# Side-chain changes in a minibinder against a Cellulomonas DUF6318 protein

The target is a DUF6318 domain-containing protein from Cellulomonas.

Target sequence: MLGTVLLVAGCAPGGGSGSPTPTPTSTPTATSTPTAAPPPTPMAFPTPDPAIAEPTPEGAVAAGTQFLALYDYAYSTGDAAPLLAMSAEGCEYCTYVGDKVQEMVDGGYASIREPARVMWSDSAEIREDEWFRVHLRVEQGPLFTVSPDGAREQTSDGSIVDMIFAVSWVEGWRVEAVDVVQPGVAQ

Starting binder sequence: SKEEDERMVRETLRKVKKYVDQVNELLEEGEAKETKEEKLEVKEKIKEVLRKLYFVVIFGWDINPELKKLLKKIVKEVMMAFNEYKEIIAAM

Here is the predicted structure of the unmutated complex.
């Protein structure tokens, strides 16, 4: 039960290059490397949906959506602290994202990507007012990585993924775990 | 695939059984403790196992509609037992 594929790929390569995978007999999606681009404008801190204040299915969705926005904020600004502040210490995905953002900052890299779009959402209350499952279907645009020498390279294609959250409420939301999977036709 | 879904169901049920068995063992341990402080220590261990059970339930939720019905029932039954244990502690 391990969905660690597409959003992890968007987090993983700090100074990476190359398209995800060309096949030998097919033409890969063109990867362009624009060399001169204006400096990216840092994303403003995302304002949470007011529903986030309540331990309800809607509040859980607001928490997952805020986490996704803080993910984009972290890559845009280099500041993962707000994302980590709503994350449990045992959330491996959360820690991984924080580590990758720090790696980007330490290496002098920058990331350019449009904010992710939530296509739809769902929540299930697992334990009343305390534990929730959140399912977001997320559209991500292509990722461009700016190297320290200013080279800009597309390092990830756009994609649609399903994010599954385990979130808990103890005087506020905590992201306990995140799994990222490709949308399956069987699901 | 259908084969992958069946494997995922079996693995989910195996993990659920593992953690439910651990909760039941801890409930028996806690009932045998003489002091409130000792019972509270076991309560914290049960909460940690329940956290793992919730993860299995959450990430197995949409594998299969029949599995979902079973997961709902199991969580309800486990929580009833844990609530009873908490009430015993509160009465001490």
């Amino acid at each position: 039960m391990l969905g660690t594929v597409l959003l992890v790929a968007g987090c993983a390569p700090g100074g990476g290059s190359g398209s995800p995978t060309p096949t030998p007999t097919s033409t890969p999606t063109a990867t362009s490397t624009p060399t001169a681009a204006p400096p990216p404008t840092p994303m403003a801190f995302p304002t949470p949906d007011p529903a986030i204040a309540e331990p309800t299915p809607e509040g859980a969705v607001a928490a997952g959506t805020q986490f996704l926005a803080l993910y984009d904020y972290a890559y845009s600004t280099g500041d993962a602290a707000p994302l980590l502040a709503m994350s449990a210490e045992g959330c491996e995905y959360c820690t991984y994202v924080g580590d990758k953002v720090q790696e980007m900052v330490d290496g002098g890299y920058a990331s350019i990507r449009e904010p992710a779009r939530v296509m739809w959402s769902d929540s299930a209350e697992i334990r009343e007012d305390e534990w929730f499952r959140v399912h977001l279907r997320v559209e991500q645009g292509p990722l461009f990585t700016v190297s320290p020498d200013g080279a800009r390279e597309q390092t990830s294609d756009g994609s649609i993924v399903d994010m599954i959250f385990a979130v808990s409420w103890v005087e506020g939301w905590r992201v306990e775990a995140v799994d990222v999977v490709q949308p399956g036709v069987a699901q | 695939s259908k084969e992958e879904d069946e494997r995922m169901v079996r693995e989910t049920l195996r993990k659920v059984k593992k953690y439910v068995d651990q909760v039941n063992e801890l409930l028996e341990e806690g009932e045998a403790k003489e002091t409130k402080e000792e019972k509270l220590e076991v309560k914290e261990k049960i909460k940690e196992v329940l956290r793992k059970l919730y993860f299995v339930v959450i990430f197995g939720w949409d594998i299969n509609p029949e599995l979902k019905k079973l997961l709902k029932k199991i969580v309800k039954e486990v929580m009833m037992a844990f609530n009873e244990y908490k009430e015993i502690i509160a009465a001490m």

Every structure and binding effect described here is computed, not measured.

## Valine in place of Ile58

The starting design is the first reference. Its Ile58, on helix 2, rests against target Ile126, Arg133 and Ala166, with a backbone hydrogen bond to Arg133. With valine there, the variant is predicted to bind much more weakly.

Valine keeps the hydrogen bond but no longer reaches Ile126, and binder Tyr54 and Phe59 lose contact with target Arg127 and Ala166, respectively. Removing even one carbon seems to loosen the surrounding packing.

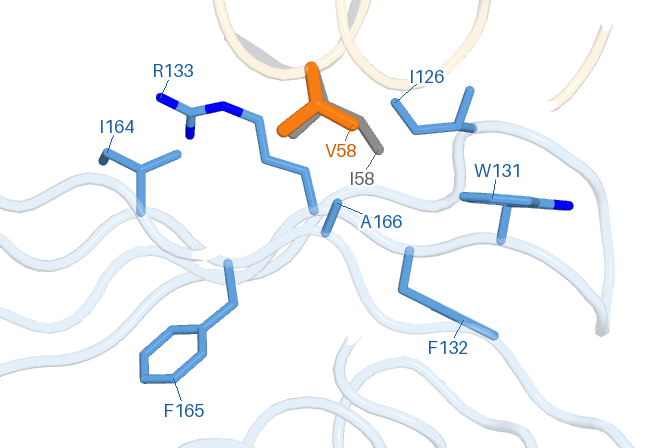
Valine (orange) in place of Ile58 (gray), with target residues including Ile126, Arg133 and Ala166 in blue. These views use one predicted model apiece and draw its polar contacts as dashes; the discussion ignores those that don't recur across predictions.

## Glutamine in place of Phe55, leucine in place of Asp62

Binder Phe55, on helix 2, touches target Trp131, Ala166, Glu176 and Ala177, while Asp62 in the following loop forms a salt bridge with target Arg133. Changing both is predicted to be very harmful.

No reliable bound arrangement emerges. Making a packing residue polar and removing a charge pair could each be costly, and this variant cannot separate them.

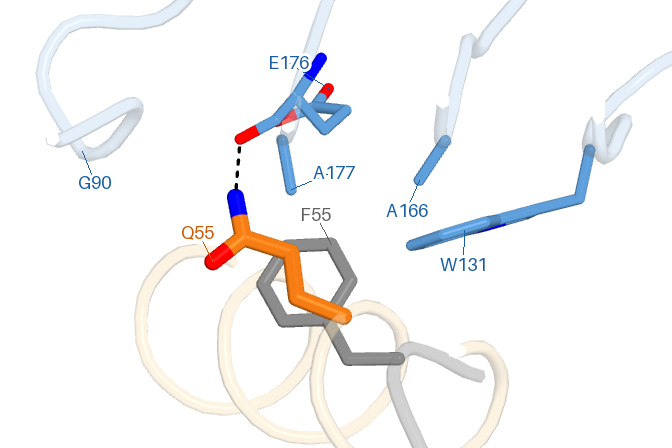
Glutamine in place of Phe55, with target Trp131, Ala166, Glu176 and Ala177.

## Glutamate in place of Lys86

Lys86, on binder helix 3, sits near another positive charge, target Arg127. With glutamate, the modelled interaction gets much weaker.

Glu86 does form a salt bridge with Arg127. Elsewhere, binder Tyr54 replaces Val57 against target Ile126, and binder Phe59 leaves target Ala166. These shifts do not readily explain so large a loss.

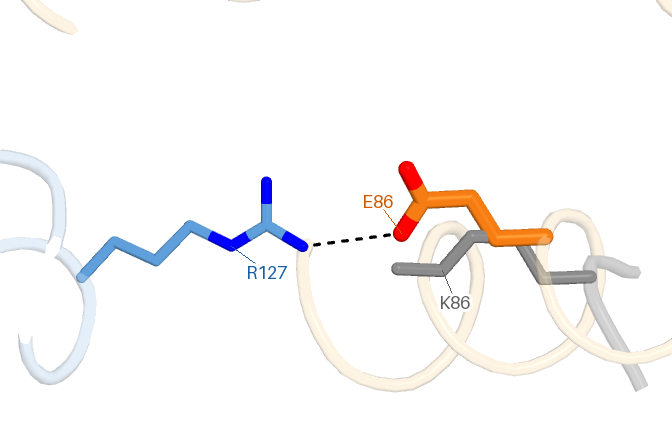
Glutamate in place of Lys86, beside target Arg127.

## Tryptophan in place of Phe59

On binder helix 2, Phe59 lies against target Ile164, Ala166, Ala177 and Asp179. Tryptophan is predicted to weaken binding.

The larger ring loses Ala166 and gains no new partner, so it probably matches this surface less well.

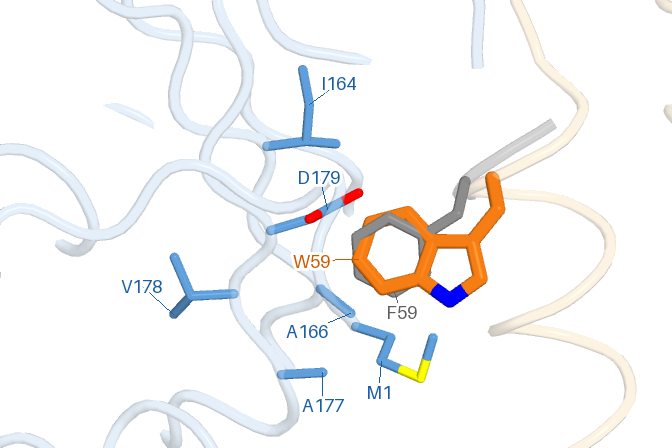
Tryptophan in place of Phe59, with target Ile164, Ala166, Ala177 and Asp179.

## Lysine in place of Met80, glutamate in place of Lys86

Both changes fall on binder helix 3, where Met80 has no consistent target contact and Lys86 neighbors target Arg127. This variant is predicted to bind more weakly than the reference.

Arg127 gains a salt bridge to Glu86 and a hydrogen bond to binder Asn83, and binder Tyr54 reaches target Ile126. These look like useful contacts and leave the loss unexplained.

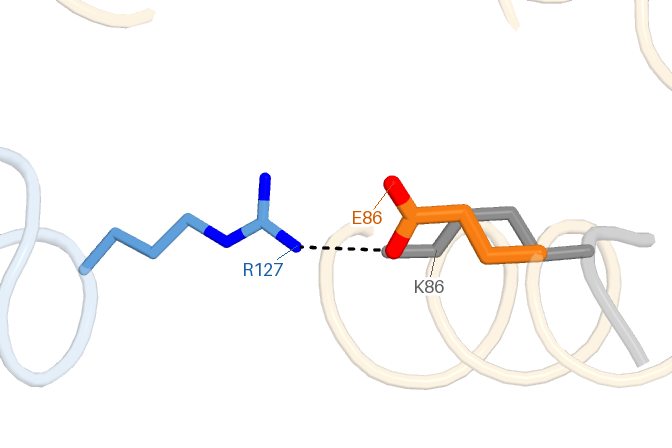
Glutamate in place of Lys86 in the Lys80 variant, with target Arg127.

## Glutamate in place of Asp5 and of Lys86

Asp5, on binder helix 1, makes no lasting contact with the target, and Lys86 lies by target Arg127. Together the changes are predicted to be harmful.

Binder Glu86 and Asn83 again engage Arg127, and binder Tyr54 touches target Ile126, while binder Phe59 loses target Ala166. The penalty is smaller than with Glu86 alone, for no clear reason.

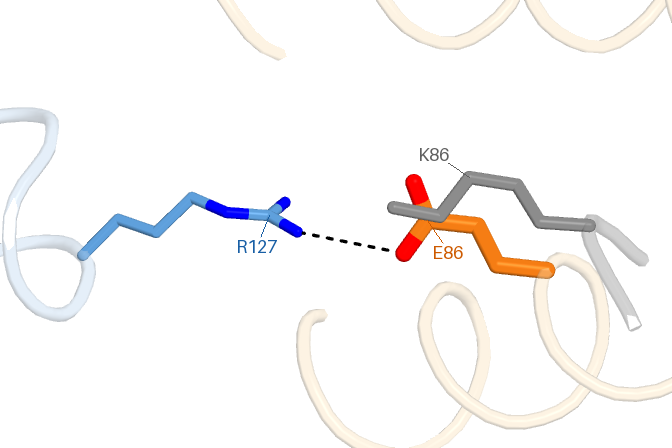
Glutamate in place of Lys86 in the Glu5 variant, with target Arg127.

## Methionine in place of Trp61

Trp61, at the end of binder helix 2, covers target Ala124, Ile126 and Arg133. Methionine is predicted to weaken binding greatly.

The binder's placement becomes uncertain. A thin, flexible chain probably cannot replace the broad indole ring lying across these strand residues.

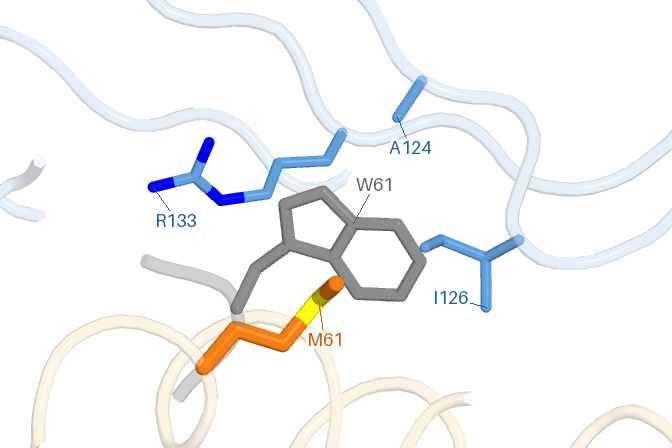
Methionine in place of Trp61, with target Ala124, Ile126 and Arg133.

## Leucine in place of Ile58, tyrosine in place of Lys86

Binder Ile58 sits among target Ile126, Arg133 and Ala166, and Lys86 is close to target Arg127. With both changed, the modelled interaction gets far weaker.

The complex is too uncertain to assign contacts. Leucine branches differently from isoleucine and may fit poorly, but the tyrosine could also contribute.

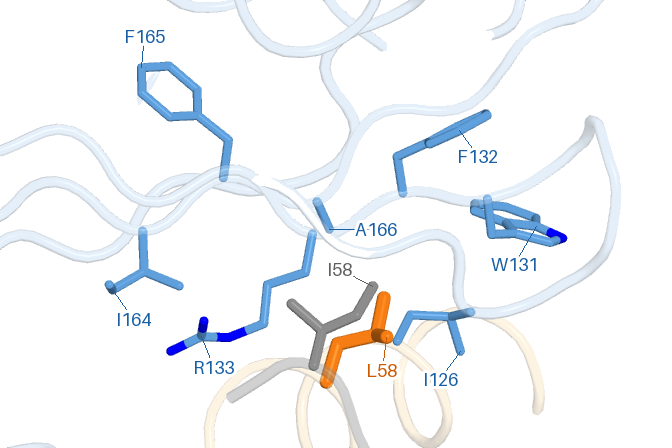
Leucine in place of Ile58, with target Ile126, Arg133 and Ala166.

## Isoleucine in place of Phe55

The ring of binder Phe55 contacts target Trp131, Ala166, Glu176 and Ala177. The isoleucine variant is predicted to bind much more tightly and becomes the reference.

Ile55 touches only Glu176 and Ala177. New packing appears between binder Arg51 and target Glu176, binder Phe59 and target Val178, and binder Asp62 and target Arg133. Meanwhile, binder Val57 and Phe59 ease away from target Ile126 and Ala166, respectively. The smaller side chain may let the helix settle better against the strands.

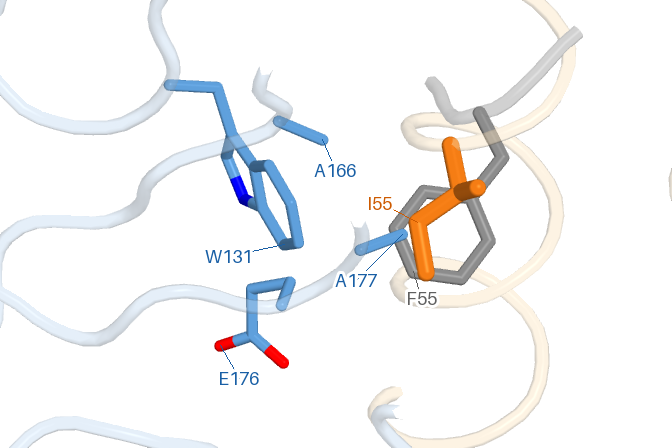
Isoleucine in place of Phe55, with target Trp131, Ala166, Glu176 and Ala177.

## Alanine in place of Val57

In the reference, which now carries Ile55, Val57 on helix 2 only grazes target Ile126. Alanine is predicted to be harmful.

Ala57 has no stable target contact, and binder Arg51 trades packing against target Glu176 for a hydrogen bond to its backbone. Valine may help position the helix, though the contacts offer little explanation.

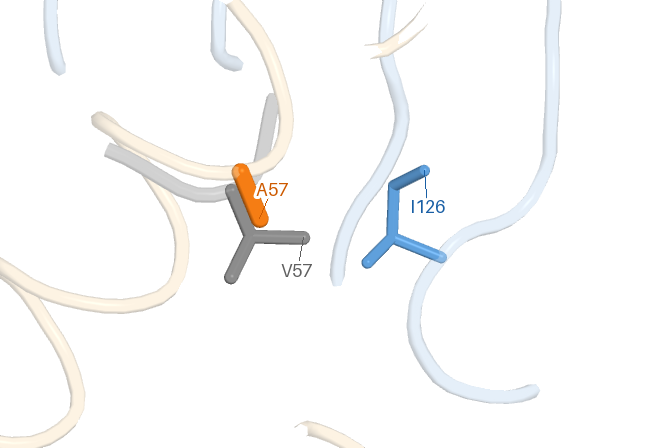
Alanine in place of Val57, with target Ile126.

## Glutamate in place of Lys86, with Ile55 present

Binder Lys86 still lies near target Arg127. Here the charge reversal is predicted to be harmless, with no gain either, so the reference keeps lysine.

Glu86 makes no persistent target contact. The same change was very costly alongside Phe55, so its effect appears to depend on the rest of the interface.

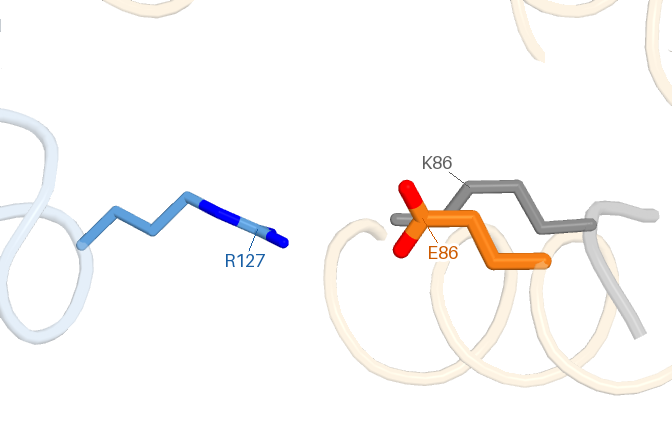
Glutamate in place of Lys86 in the Ile55 binder, with target Arg127.

## Glutamate in place of Phe59, glutamine in place of Gly60

Binder Phe59 now rests on target Ile164, Ala177, Val178 and Asp179, while its neighbor Gly60 brushes target Gln187. The pair of changes is predicted to weaken binding sharply.

Glu59 loses the ring's packing and puts a negative charge near Asp179, and Gln60 finds no regular partner. Binder Arg51 and Asp62 also lose some packing. Lost hydrophobic contact and repulsion are likely causes, although neither change is tested alone.

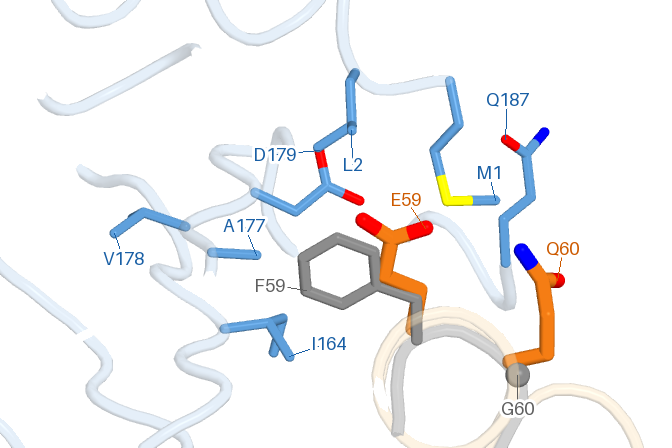
Glutamate in place of Phe59 and glutamine in place of Gly60, with target Ile164, Ala177, Asp179 and Gln187.

## Threonine in place of Asp62, histidine in place of Ile63

In the binder loop, Asp62 pairs with target Arg133 and shares a backbone hydrogen bond with target Gln187, which binder Ile63 also touches. The modelled interaction gets weaker with these changes.

Thr62 hydrogen-bonds to Arg133 and contacts target Val185 and Ala186, while His63 just reaches Val185. The new contacts may not repay the lost salt bridge, but either change could be responsible.

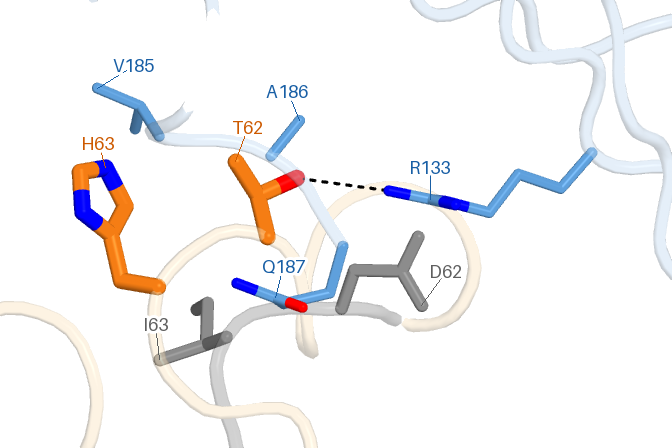
Threonine in place of Asp62 and histidine in place of Ile63, with the old binder overlaid on the new pose, near target Arg133, Val185, Ala186 and Gln187.

## Isoleucine in place of Trp61

The reference's Trp61 lies across target Ile126 and Arg133. With isoleucine, the binder is predicted to bind far more weakly.

Ile61 hardly reaches either residue. Together with the methionine result, this suggests the position needs a large, flat surface as well as hydrophobicity.

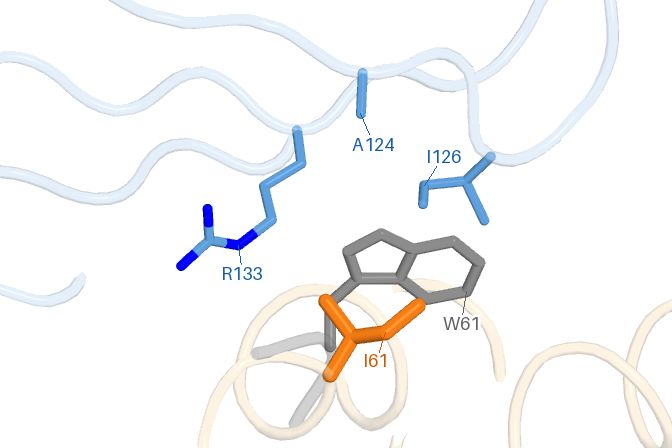
Isoleucine in place of Trp61, with target Ala124, Ile126 and Arg133.

## Glutamate in place of Asp5, asparagine in place of Met79

Binder Asp5 has no regular target partner, and Met79, on helix 3, leans against target Arg127. These changes are predicted to strengthen binding, and both join Ile55 in the reference.

Asn79 keeps that contact and hydrogen-bonds to Arg127 and the backbone of target Ile126. Binder Val75 now touches Ile126, while binder Phe82 and Asn83 engage Arg127, though binder Arg51, Ile55 and Asp62 shed some packing. A better-anchored helix 3 is the likely reason, since Glu5 makes no steady contact, but Asn79 is not tested alone.

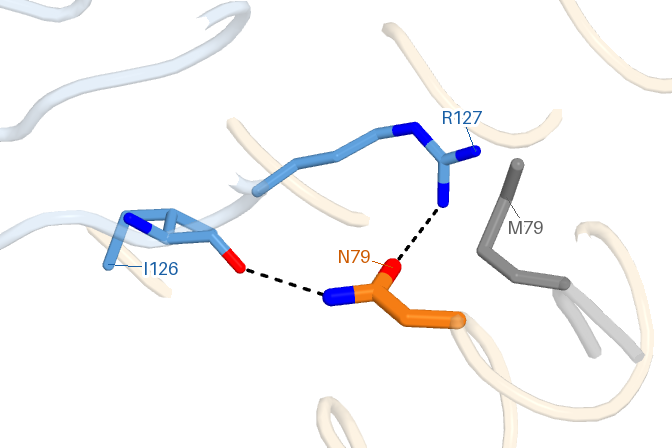
Asparagine in place of Met79, with target Ile126 and Arg127.

## Aspartate in place of Asn83

Asn83, on binder helix 3, hydrogen-bonds to target Arg127. With aspartate, the modelled interaction stays about the same, and the reference is unchanged.

Asp83 forms a salt bridge with Arg127. The cost of stripping water from a charged group may offset the added attraction.

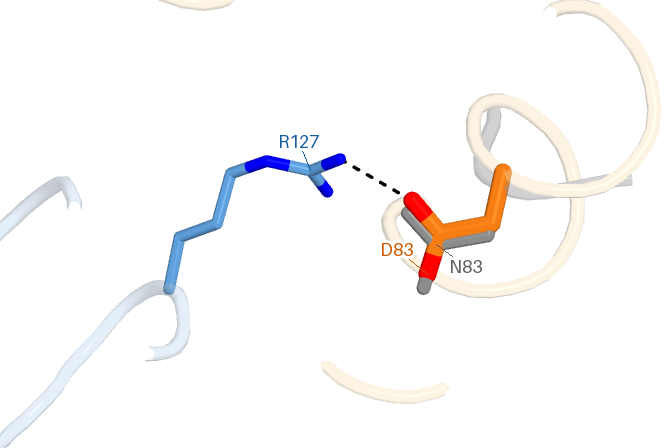
Aspartate in place of Asn83, with target Arg127.

## Glutamate in place of Ile58, tyrosine in place of Asn83

Binder Ile58 nestles against target Ile126, Arg133 and Ala166, and Asn83 hydrogen-bonds to target Arg127. This combination is predicted to be very harmful.

No dependable binding position is found. Burying a charge at position 58 is a plausible cause, though a bulky tyrosine could also disturb the contacts around Arg127.

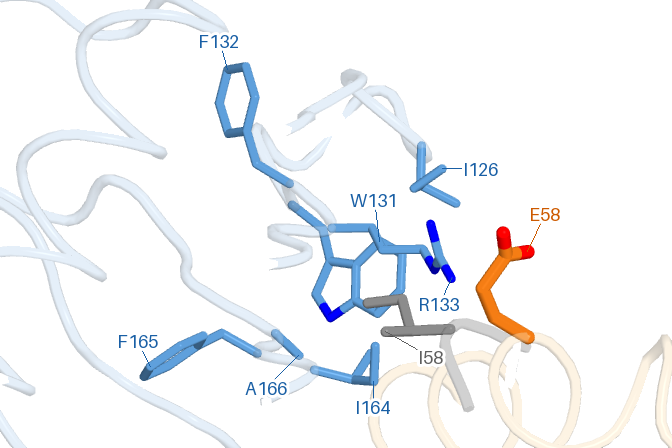
Glutamate in place of Ile58, with target Ile126, Arg133 and Ala166.

## Phenylalanine in place of Ile55, serine in place of Ile58

In the reference, Ile55 touches target Ala177, and Ile58 contacts target Ile126, Arg133 and Ala166. The variant is predicted to bind more weakly.

Phe55 regains its original contacts, and binder Phe59 shifts from target Val178 back to Ala166. Ser58 holds on to Arg133 and hydrogen-bonds to target Trp131, but loses Ile126 and Ala166. Both changes may contribute, given the earlier single changes at these positions.

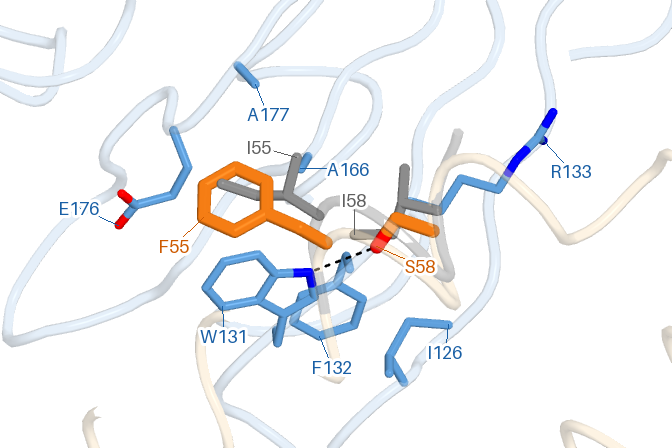
Phenylalanine in place of Ile55 and serine in place of Ile58, with target Ile126, Trp131, Arg133, Ala166 and Ala177.

## The resulting design and what the target favors

The best design overall has glutamate in place of Asp5, isoleucine in place of Phe55 and asparagine in place of Met79. It is predicted to bind much more tightly than the start, with a confidently modelled interface.

Final binder sequence: SKEEEERMVRETLRKVKKYVDQVNELLEEGEAKETKEEKLEVKEKIKEVLRKLYIVVIFGWDINPELKKLLKKIVKEVNMAFNEYKEIIAAM

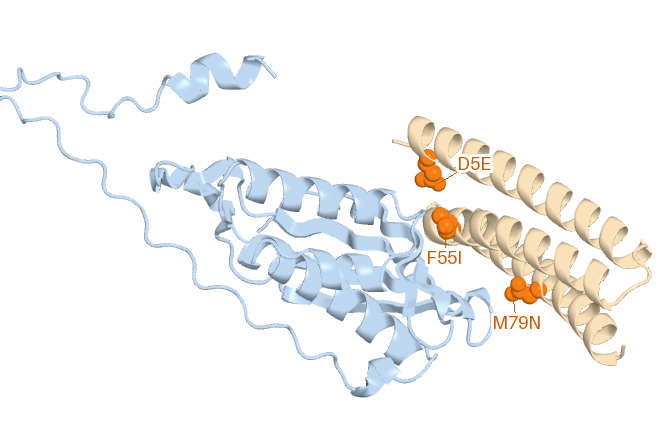
The final complex, with the target pale blue, the binder pale orange and the side chains that differ from the start as orange spheres.

The predictions favor a closely fitted hydrophobic face on binder helix 2, laid against the target's strands. That means isoleucine at 55 by target Ala177, isoleucine at 58 among target Ile126, Arg133 and Ala166, phenylalanine at 59 over target Ile164 and Val178, and tryptophan at 61 across target Ala124, Ile126 and Arg133.

Around that face, the favored design pairs binder Arg51 with target Glu176 and binder Asp62 with target Arg133. On helix 3, short polar side chains appear to suit target Arg127, with asparagine at 79 and either asparagine or aspartate at 83.

The predictions argue against shrinking binder positions 57, 58 or 61, restoring the ring at 55 or enlarging the one at 59. Polar or charged residues in the hydrophobic face also fare poorly, though only combined changes test them. An extra salt bridge is no assurance of tighter predicted binding: glutamate at 86 looks like a natural partner for target Arg127, yet it is neutral at best.